Designing a minibinder against ribosomal silencing factor RsfS

The starting design was a helical minibinder of 78 residues, set with its second and third helices against RsfS, a ribosomal silencing factor from Gammaproteobacteria.

Target sequence: MNTLNFIIEKLDDLKAMDILHLDVRGKSPITDDMVICTGTSNRHVSSMAQKLIDECKKSGIETFGEEGKATADWVVVDFGQVIVHLMQQDSREMYQLEKLWA

Starting binder sequence: MSEEERFKELKKEIYRETKKAYEENGGKITRIGLFMLIMKFQAEKELSKEEFFKLLEVVFDRFDESKDLEEFLEVLKQ

Predicted starting complex, target first:
Amino acid sequence: MNTLNFIIEKLDDLKAMDILHLDVRGKSPITDDMVICTGTSNRHVSSMAQKLIDECKKSGIETFGEEGKATADWVVVDFGQVIVHLMQQDSREMYQLEKLWA
Amino acid sequence: MSEEERFKELKKEIYRETKKAYEENGGKITRIGLFMLIMKFQAEKELSKEEFFKLLEVVFDRFDESKDLEEFLEVLKQ
């Protein structure tokens, strides 16, 4: 299973809502794929980020960085070729990343 | 204000935000931290897509998270 599909499957297992994949090759200077999903609370967003990192590590997928965990309204996890955005609904609507990157 | 003058001003503002984040983060900033900072900046300043992607290019052309950021920050001041 490739990294992108593995991440999406794990996010679904973690009850992430509204999972969206964007192919950003040729647009983003730092990654190939972005996955955006919604969590129900700061706690859910933080928990999903940590569990995703743990599951990826078990499968040999390295984590290069994580940001936003202190407030957890928007957490970003850097897996290299895939960057994952875990957001509360309010933050997802505020930043409109899917519109920016489409 | 001309597009060139606006973009120069945007670079000055992102320089200040980047320097602040760098100092608060113990003299380091990761590529994902910088990326997130720029995305938040885009929303706050209501950048057009053209401005956003131009700013990304300027910022990430010189960024090296394993090095002292002095040279990188100097580019942003221009």
């Amino acid at each position: 299973m490739n990294t992108l599909n593995f991440i999406i499957e794990k996010l679904d297992d973690l009850k992430a809502m509204d999972i969206l994949h964007l192919d950003v090759r040729g647009k983003s200077p730092i990654t190939d794929d972005m996955v955006i999903c919604t969590g129900t609370s700061n706690r859910h967003v933080s928990s999903m980020a940590q569990k995703l990192i743990d599951e990826c590590k078990k499968s040999g997928i390295e984590t290069f960085g994580e940001e936003g965990k202190a407030t957890a309204d928007w957490v970003v996890v850097d897996f290299g070729q895939v960057i994952v955005h875990l957001m509360q609904q309010d933050s997802r609507e505020m930043y409109q990343l899917e519109k920016l990157w489409a | 204000m001309s597009e060139e003058e606006r973009f120069k001003e945007l670079k000055k503002e992102i320089y200040r935000e980047t320097k602040k984040a760098y100092e608060e983060n113990g003299g380091k900033i990761t590529r994902i931290g910088l990326f997130m900072l720029i995305m938040k900046f885009q929303a706050e300043k209501e950048l057009s897509k053209e401005e956003f992607f131009k700013l990304l290019e300027v910022v990430f052309d010189r960024f090296d998270e394993s090095k002292d950021l002095e040279e990188f920050l100097e580019v942003l001041k221009q």

The binder's second helix lay across target strands bearing Trp74, Val76 and Ile83 and reached the target's Tyr95. At the start of that helix, binder Thr30 hydrogen-bonded to target Glu67, and binder Arg31 formed a salt bridge with target Asp78. The third helix covered the target's Pro29, Ile30, Leu100 and Trp101. All structures and changes in binding described here were predicted by computation, and none was confirmed by measurement. Every substitution was made in the binder, on the running best, which was initially the starting design.

Lys40Phe+Phe53Ile was computed to be strongly unfavorable. In the second helix, Phe40 touched the same target residues as the lysine had, Trp74 and Tyr95. In the third, Ile53 kept the target's Trp101 but lost Lys27. The shorter, branched side chain may have filled this site poorly, although removing the lysine's charge could also have mattered.

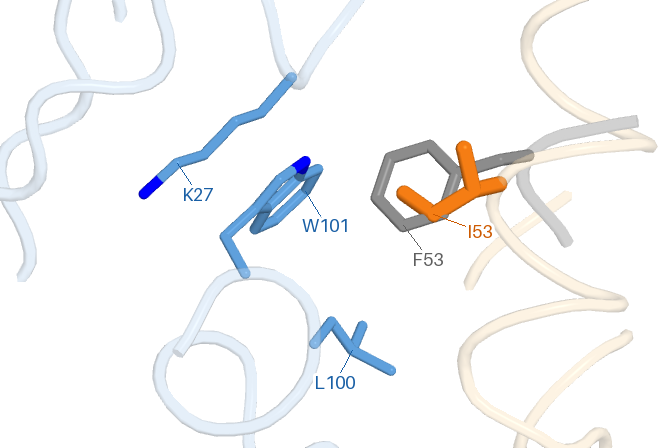
Phe53Ile near target Lys27, Leu100 and Trp101, with the old side chain in gray, the new one in orange and target residues in blue. These views use one predicted model apiece and draw its polar contacts as dashes; the text follows the consensus of the predictions, so the two can differ.

Ile32Phe+Phe35Tyr was expected to reduce affinity. On the target's strands, Phe32 added Glu66 and Glu67 but gave up Ile83, while the Tyr35 hydroxyl hydrogen-bonded to target His85. Nearby, binder Arg31 lost its salt bridge to target Asp78, suggesting that the extra bulk disturbed this end of the helix.

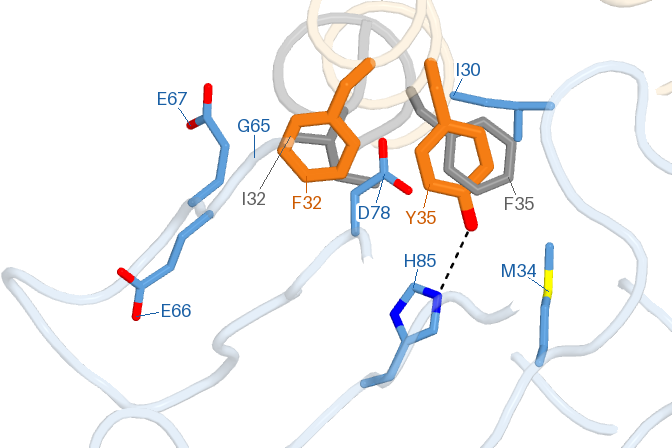
Ile32Phe+Phe35Tyr with target Ile30, Met34, Glu67, Asp78 and His85.

For Phe53Val+Phe60Trp, a large reduction in affinity was expected. Both positions lay in the third helix. Val53 lost the target's Trp101 and only grazed Lys27, while Trp60 kept target Ile30 but lost Pro29. The Arg31 salt bridge also disappeared. Valine was probably too short to replace a ring against the tryptophan.

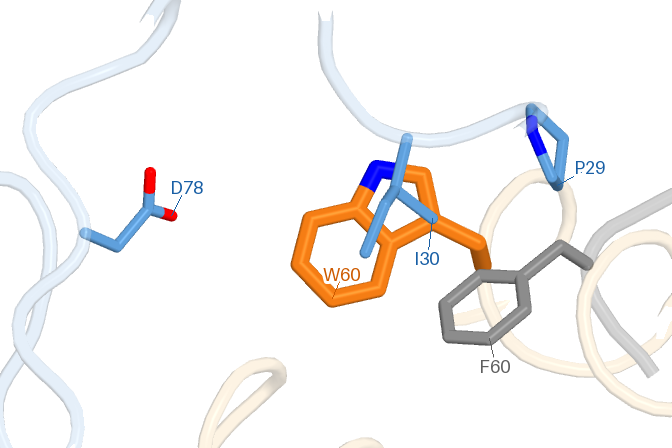
Phe60Trp with target Pro29, Ile30 and Asp78.

Ala43Lys+Leu56Phe was computed to be favorable and became the running best. Alanine had touched only the target's Tyr95, whereas the longer lysine also reached Met94. Phe56 retained leucine's target partners, Pro29 and Trp101, plausibly offering them a broader, flatter surface. Either substitution, or both, could have supplied the gain, and both were carried forward.

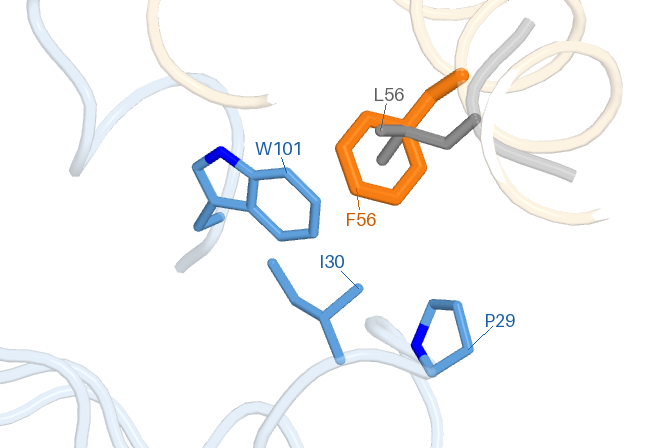
Leu56Phe with target Pro29, Ile30 and Trp101.

Met39Leu+Phe53Leu was expected to lower affinity. Leu39, in the second helix, stayed against the target's Trp74 and Leu97, and Leu53 stayed against Trp101. However, both lost target Leu100, as did binder Lys49. Thinner coverage of that hydrophobic residue was a likely cost.

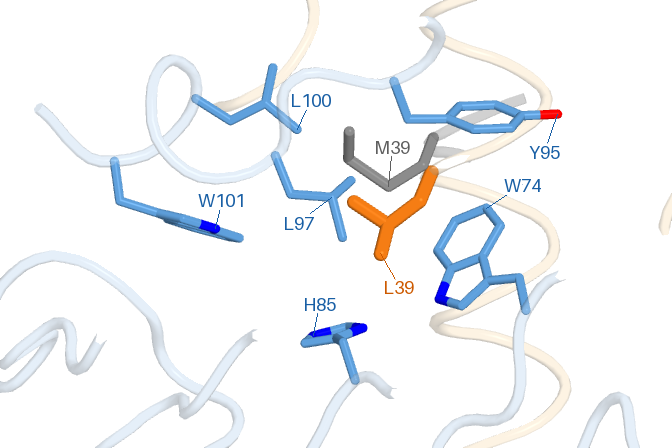
Met39Leu with target Trp74, Leu97, Leu100 and Trp101.

Phe35Arg+Lys49Ala was computed to be highly unfavorable. Phe35 had nestled among the target's Ile30, Met34, His85, Leu97 and Trp101, and Lys49 had rested on Leu100. The new complex could not be modelled reliably, so its contacts were unknown. Burying a charge in a largely nonpolar pocket would be costly, but that explanation remained an inference.

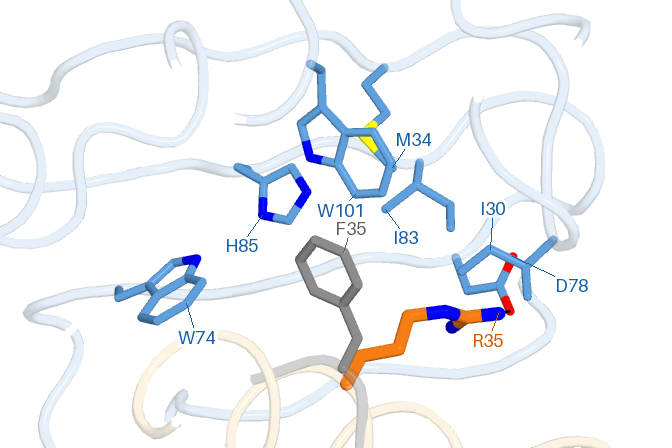
Phe35Arg with target Ile30, Met34, Ile83, His85 and Trp101.

With Gly33Gln+Phe60Trp, affinity was expected to fall. Gly33, early in the second helix, had scarcely met the target's Glu67. Glutamine hydrogen-bonded to it, but binder Thr30 lost its own bond there, so one bond seemingly replaced another. Trp60 touched target Pro29 as well as Ile30, yet the added contact brought no net benefit.

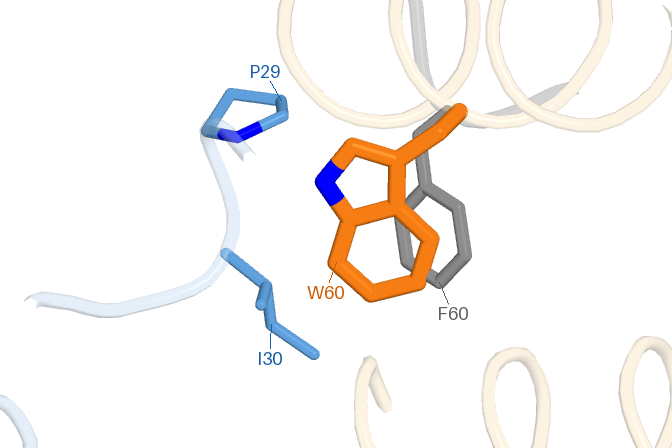
Phe60Trp beside target Pro29 and Ile30.

Lys43Ile+Phe56Thr was computed to be unfavorable. Ile43 kept the target's Tyr95 but no longer reached Met94, and Thr56 kept Pro29 but lost Trp101. This was consistent with a need for length at position 43 and a broad hydrophobic surface at 56, though it did not separate the two.

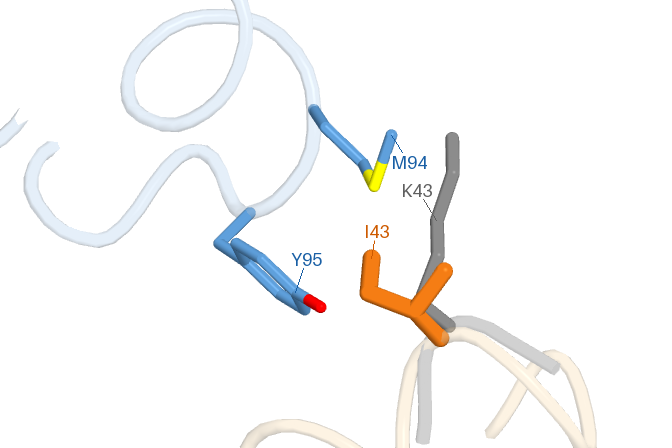
Lys43Ile with target Met94 and Tyr95.

A drop in affinity was expected for Phe35Tyr+Lys40Gly. Tyr35 hydrogen-bonded to the target's His85 and Trp101 but lost its packing against Leu97 and Trp101. Gly40 gave up the lysine's contacts with target Trp74 and Tyr95. Glycine also tends to destabilize helices, and the new bonds apparently could not offset these costs.

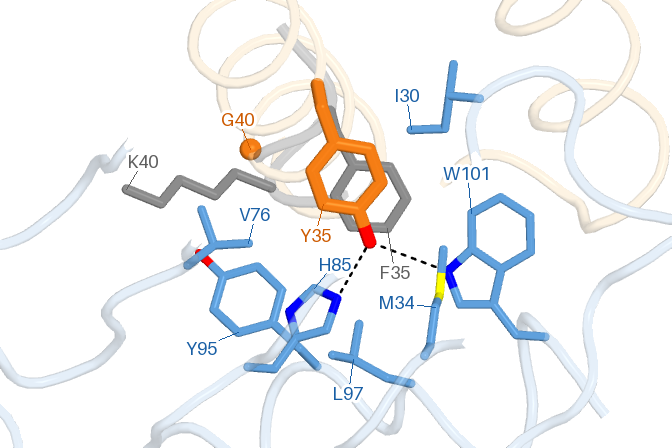
Phe35Tyr+Lys40Gly with target His85, Tyr95, Leu97 and Trp101.

Ile32Thr+Phe35Ile was computed to be unfavorable. The smaller, more polar Thr32 lost the target's Asp78 and Ile83, and Ile35 retained only Ile30 from the pocket that phenylalanine had occupied. Both new residues branch close to the backbone, which may have suited neither the helix nor the pocket.

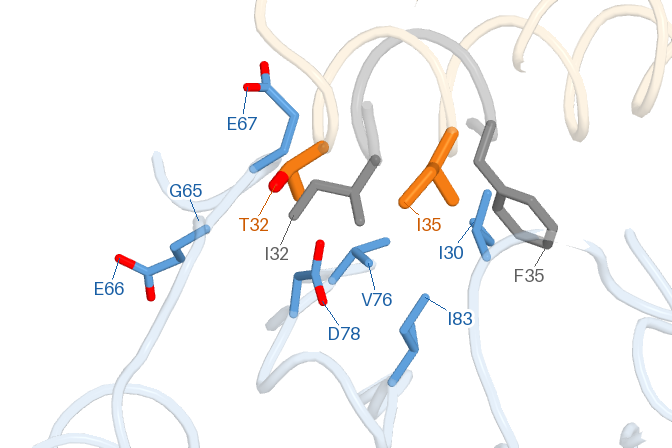
Ile32Thr+Phe35Ile with target Ile30, Val76, Asp78 and Ile83.

Arg31Gln+Phe53Leu was expected to weaken binding. Gln31 touched the target's Ile30 as arginine had, but carried no positive charge to complement Asp78. Leu53 again held target Trp101 while losing Leu100. Either the lost charge or the lost ring could have been responsible.

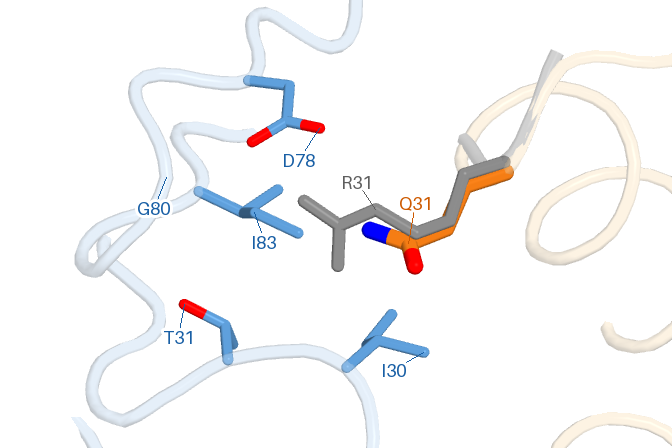
Arg31Gln with target Ile30, Asp78 and Gly80.

Gly33Leu+Lys49His was computed to be roughly neutral, and the running best was retained. Leu33 lay against the target's Glu67, and His49 took over the lysine's contact with Leu100. Binder Arg31 gained a hydrogen bond to the backbone of target Gly80. Both positions appeared to allow some variation, unless opposing effects cancelled.

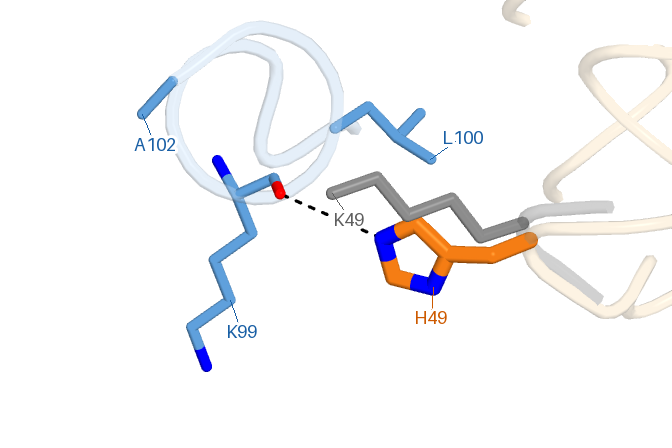
Lys49His with target Lys99, Leu100 and Ala102.

Arg16Pro+Met39Gln was expected to reduce affinity sharply. Position 16, in the first helix, made no lasting contact with the target before or after. Gln39 kept the target's Trp74 and Leu97, lost Leu100 and hydrogen-bonded to Trp101. These contacts hardly explained so large a loss. Proline lacks the backbone hydrogen that a helix needs, so damage to the binder's fold was a plausible cause.

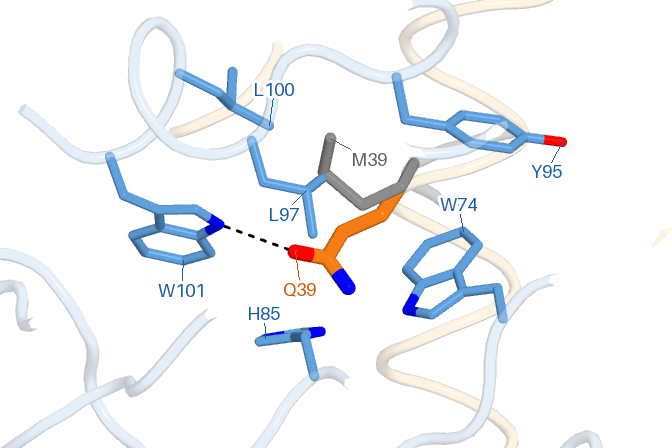
Met39Gln with target Trp74, Leu97, Leu100 and Trp101.

Gly33Asn+Phe60Leu was computed to be markedly unfavorable. Asn33 hydrogen-bonded to the target's Glu67, while binder Thr30 lost its bond to that residue and binder Ile32 lost target Glu66 and Glu67. Leu60 touched target Pro29 in addition to Ile30. As with glutamine, an amide at position 33 may have competed with Thr30, though the missing ring at 60 could also have contributed.

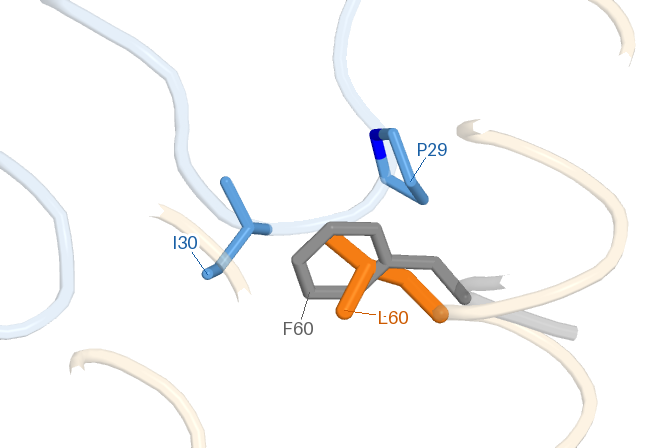
Phe60Leu with target Pro29 and Ile30.

For Arg31His+Phe35Tyr, the computed effect was unfavorable. His31, shorter than arginine and mostly uncharged, only brushed the target's Ile30. Tyr35 again hydrogen-bonded to target His85 and added Val76, but lost Leu97 and Trp101. The hydroxyl may have drawn the ring away from those hydrophobic partners.

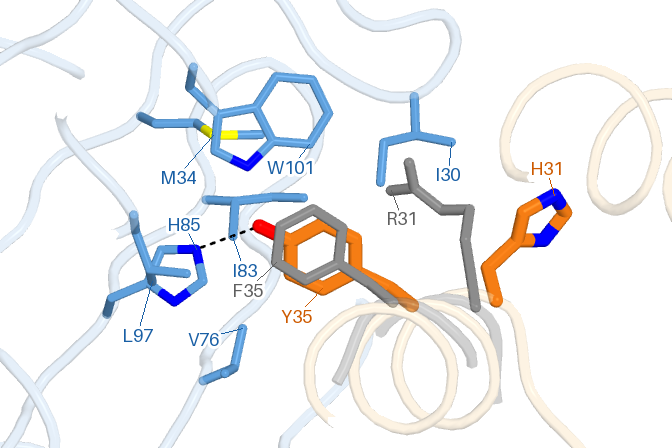
Arg31His+Phe35Tyr with target Ile30, Val76, His85, Leu97 and Trp101.

Phe35Leu+Met39Gln was expected to enhance affinity and became the running best. Leu35 kept the target's Ile30 and Met34, gained Ile83, and withdrew from His85, Leu97 and Trp101. One helical turn away, Gln39 lost target Leu100 but held Trp74 and Leu97 and hydrogen-bonded to Trp101. Binder Arg31 and Lys49 gained bonds to the target backbone at Gly80 and Ala102, respectively. Leucine, which branches farther from the backbone than isoleucine, may have fitted the pocket while leaving room for glutamine. Neither substitution was tested alone, but the result suggested that proline had driven the earlier loss with Gln39.

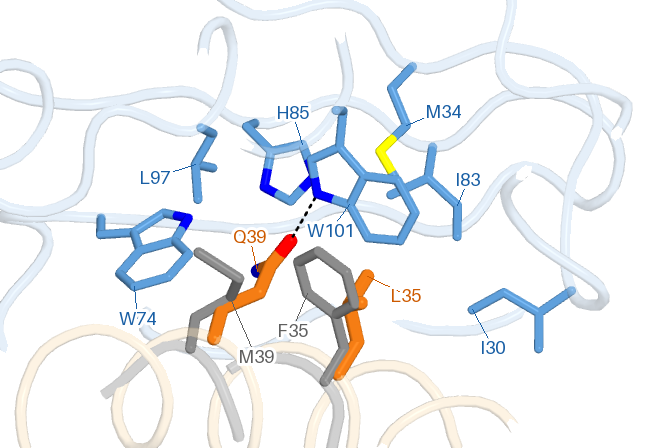
Phe35Leu+Met39Gln with target Ile30, Met34, Trp74, Ile83 and Trp101.

This last design was the best overall, carrying Phe35Leu+Met39Gln+Ala43Lys+Leu56Phe. Its interface was predicted with confidence, and it was computed to be much more favorable than the start.

Final binder sequence: MSEEERFKELKKEIYRETKKAYEENGGKITRIGLLMLIQKFQKEKELSKEEFFKLFEVVFDRFDESKDLEEFLEVLKQ

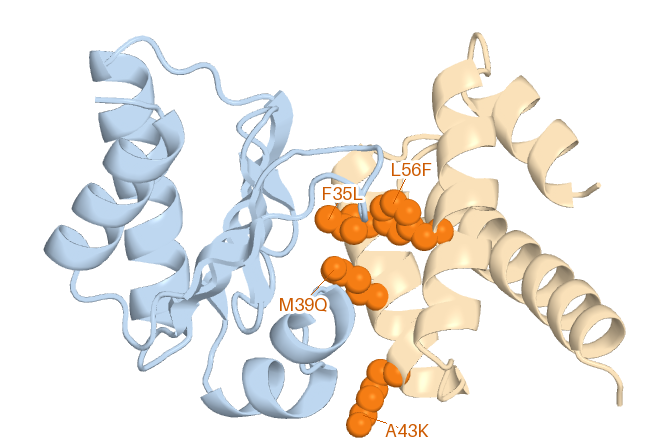
The final complex, with the target in pale blue, the binder in pale orange and the side chains that differ from the start as orange spheres.

Because substitutions came in pairs, preferences at single positions remained inferences. The predictions favored a hydrophobic core, with binder Ile32 on the target's strands and Leu35 against target Ile30, Met34 and Ile83, accompanied by Gln39 bonding to target Trp101. They favored phenylalanines at binder positions 53, 56 and 60, covering the target's Trp101 and its loop from Lys27 to Ile30. Around this core, the best design kept Thr30 for target Glu67, a positive Arg31 for target Asp78, and long lysines at 40 and 43 along target Tyr95. The predictions weighed against arginine, tyrosine or isoleucine at 35, smaller side chains at 53, tryptophan or leucine at 60, amides at 33, and helix-breaking residues at 16 or 40. Added hydrogen bonds were not enough to make a design favorable when neighboring bonds or hydrophobic packing were lost.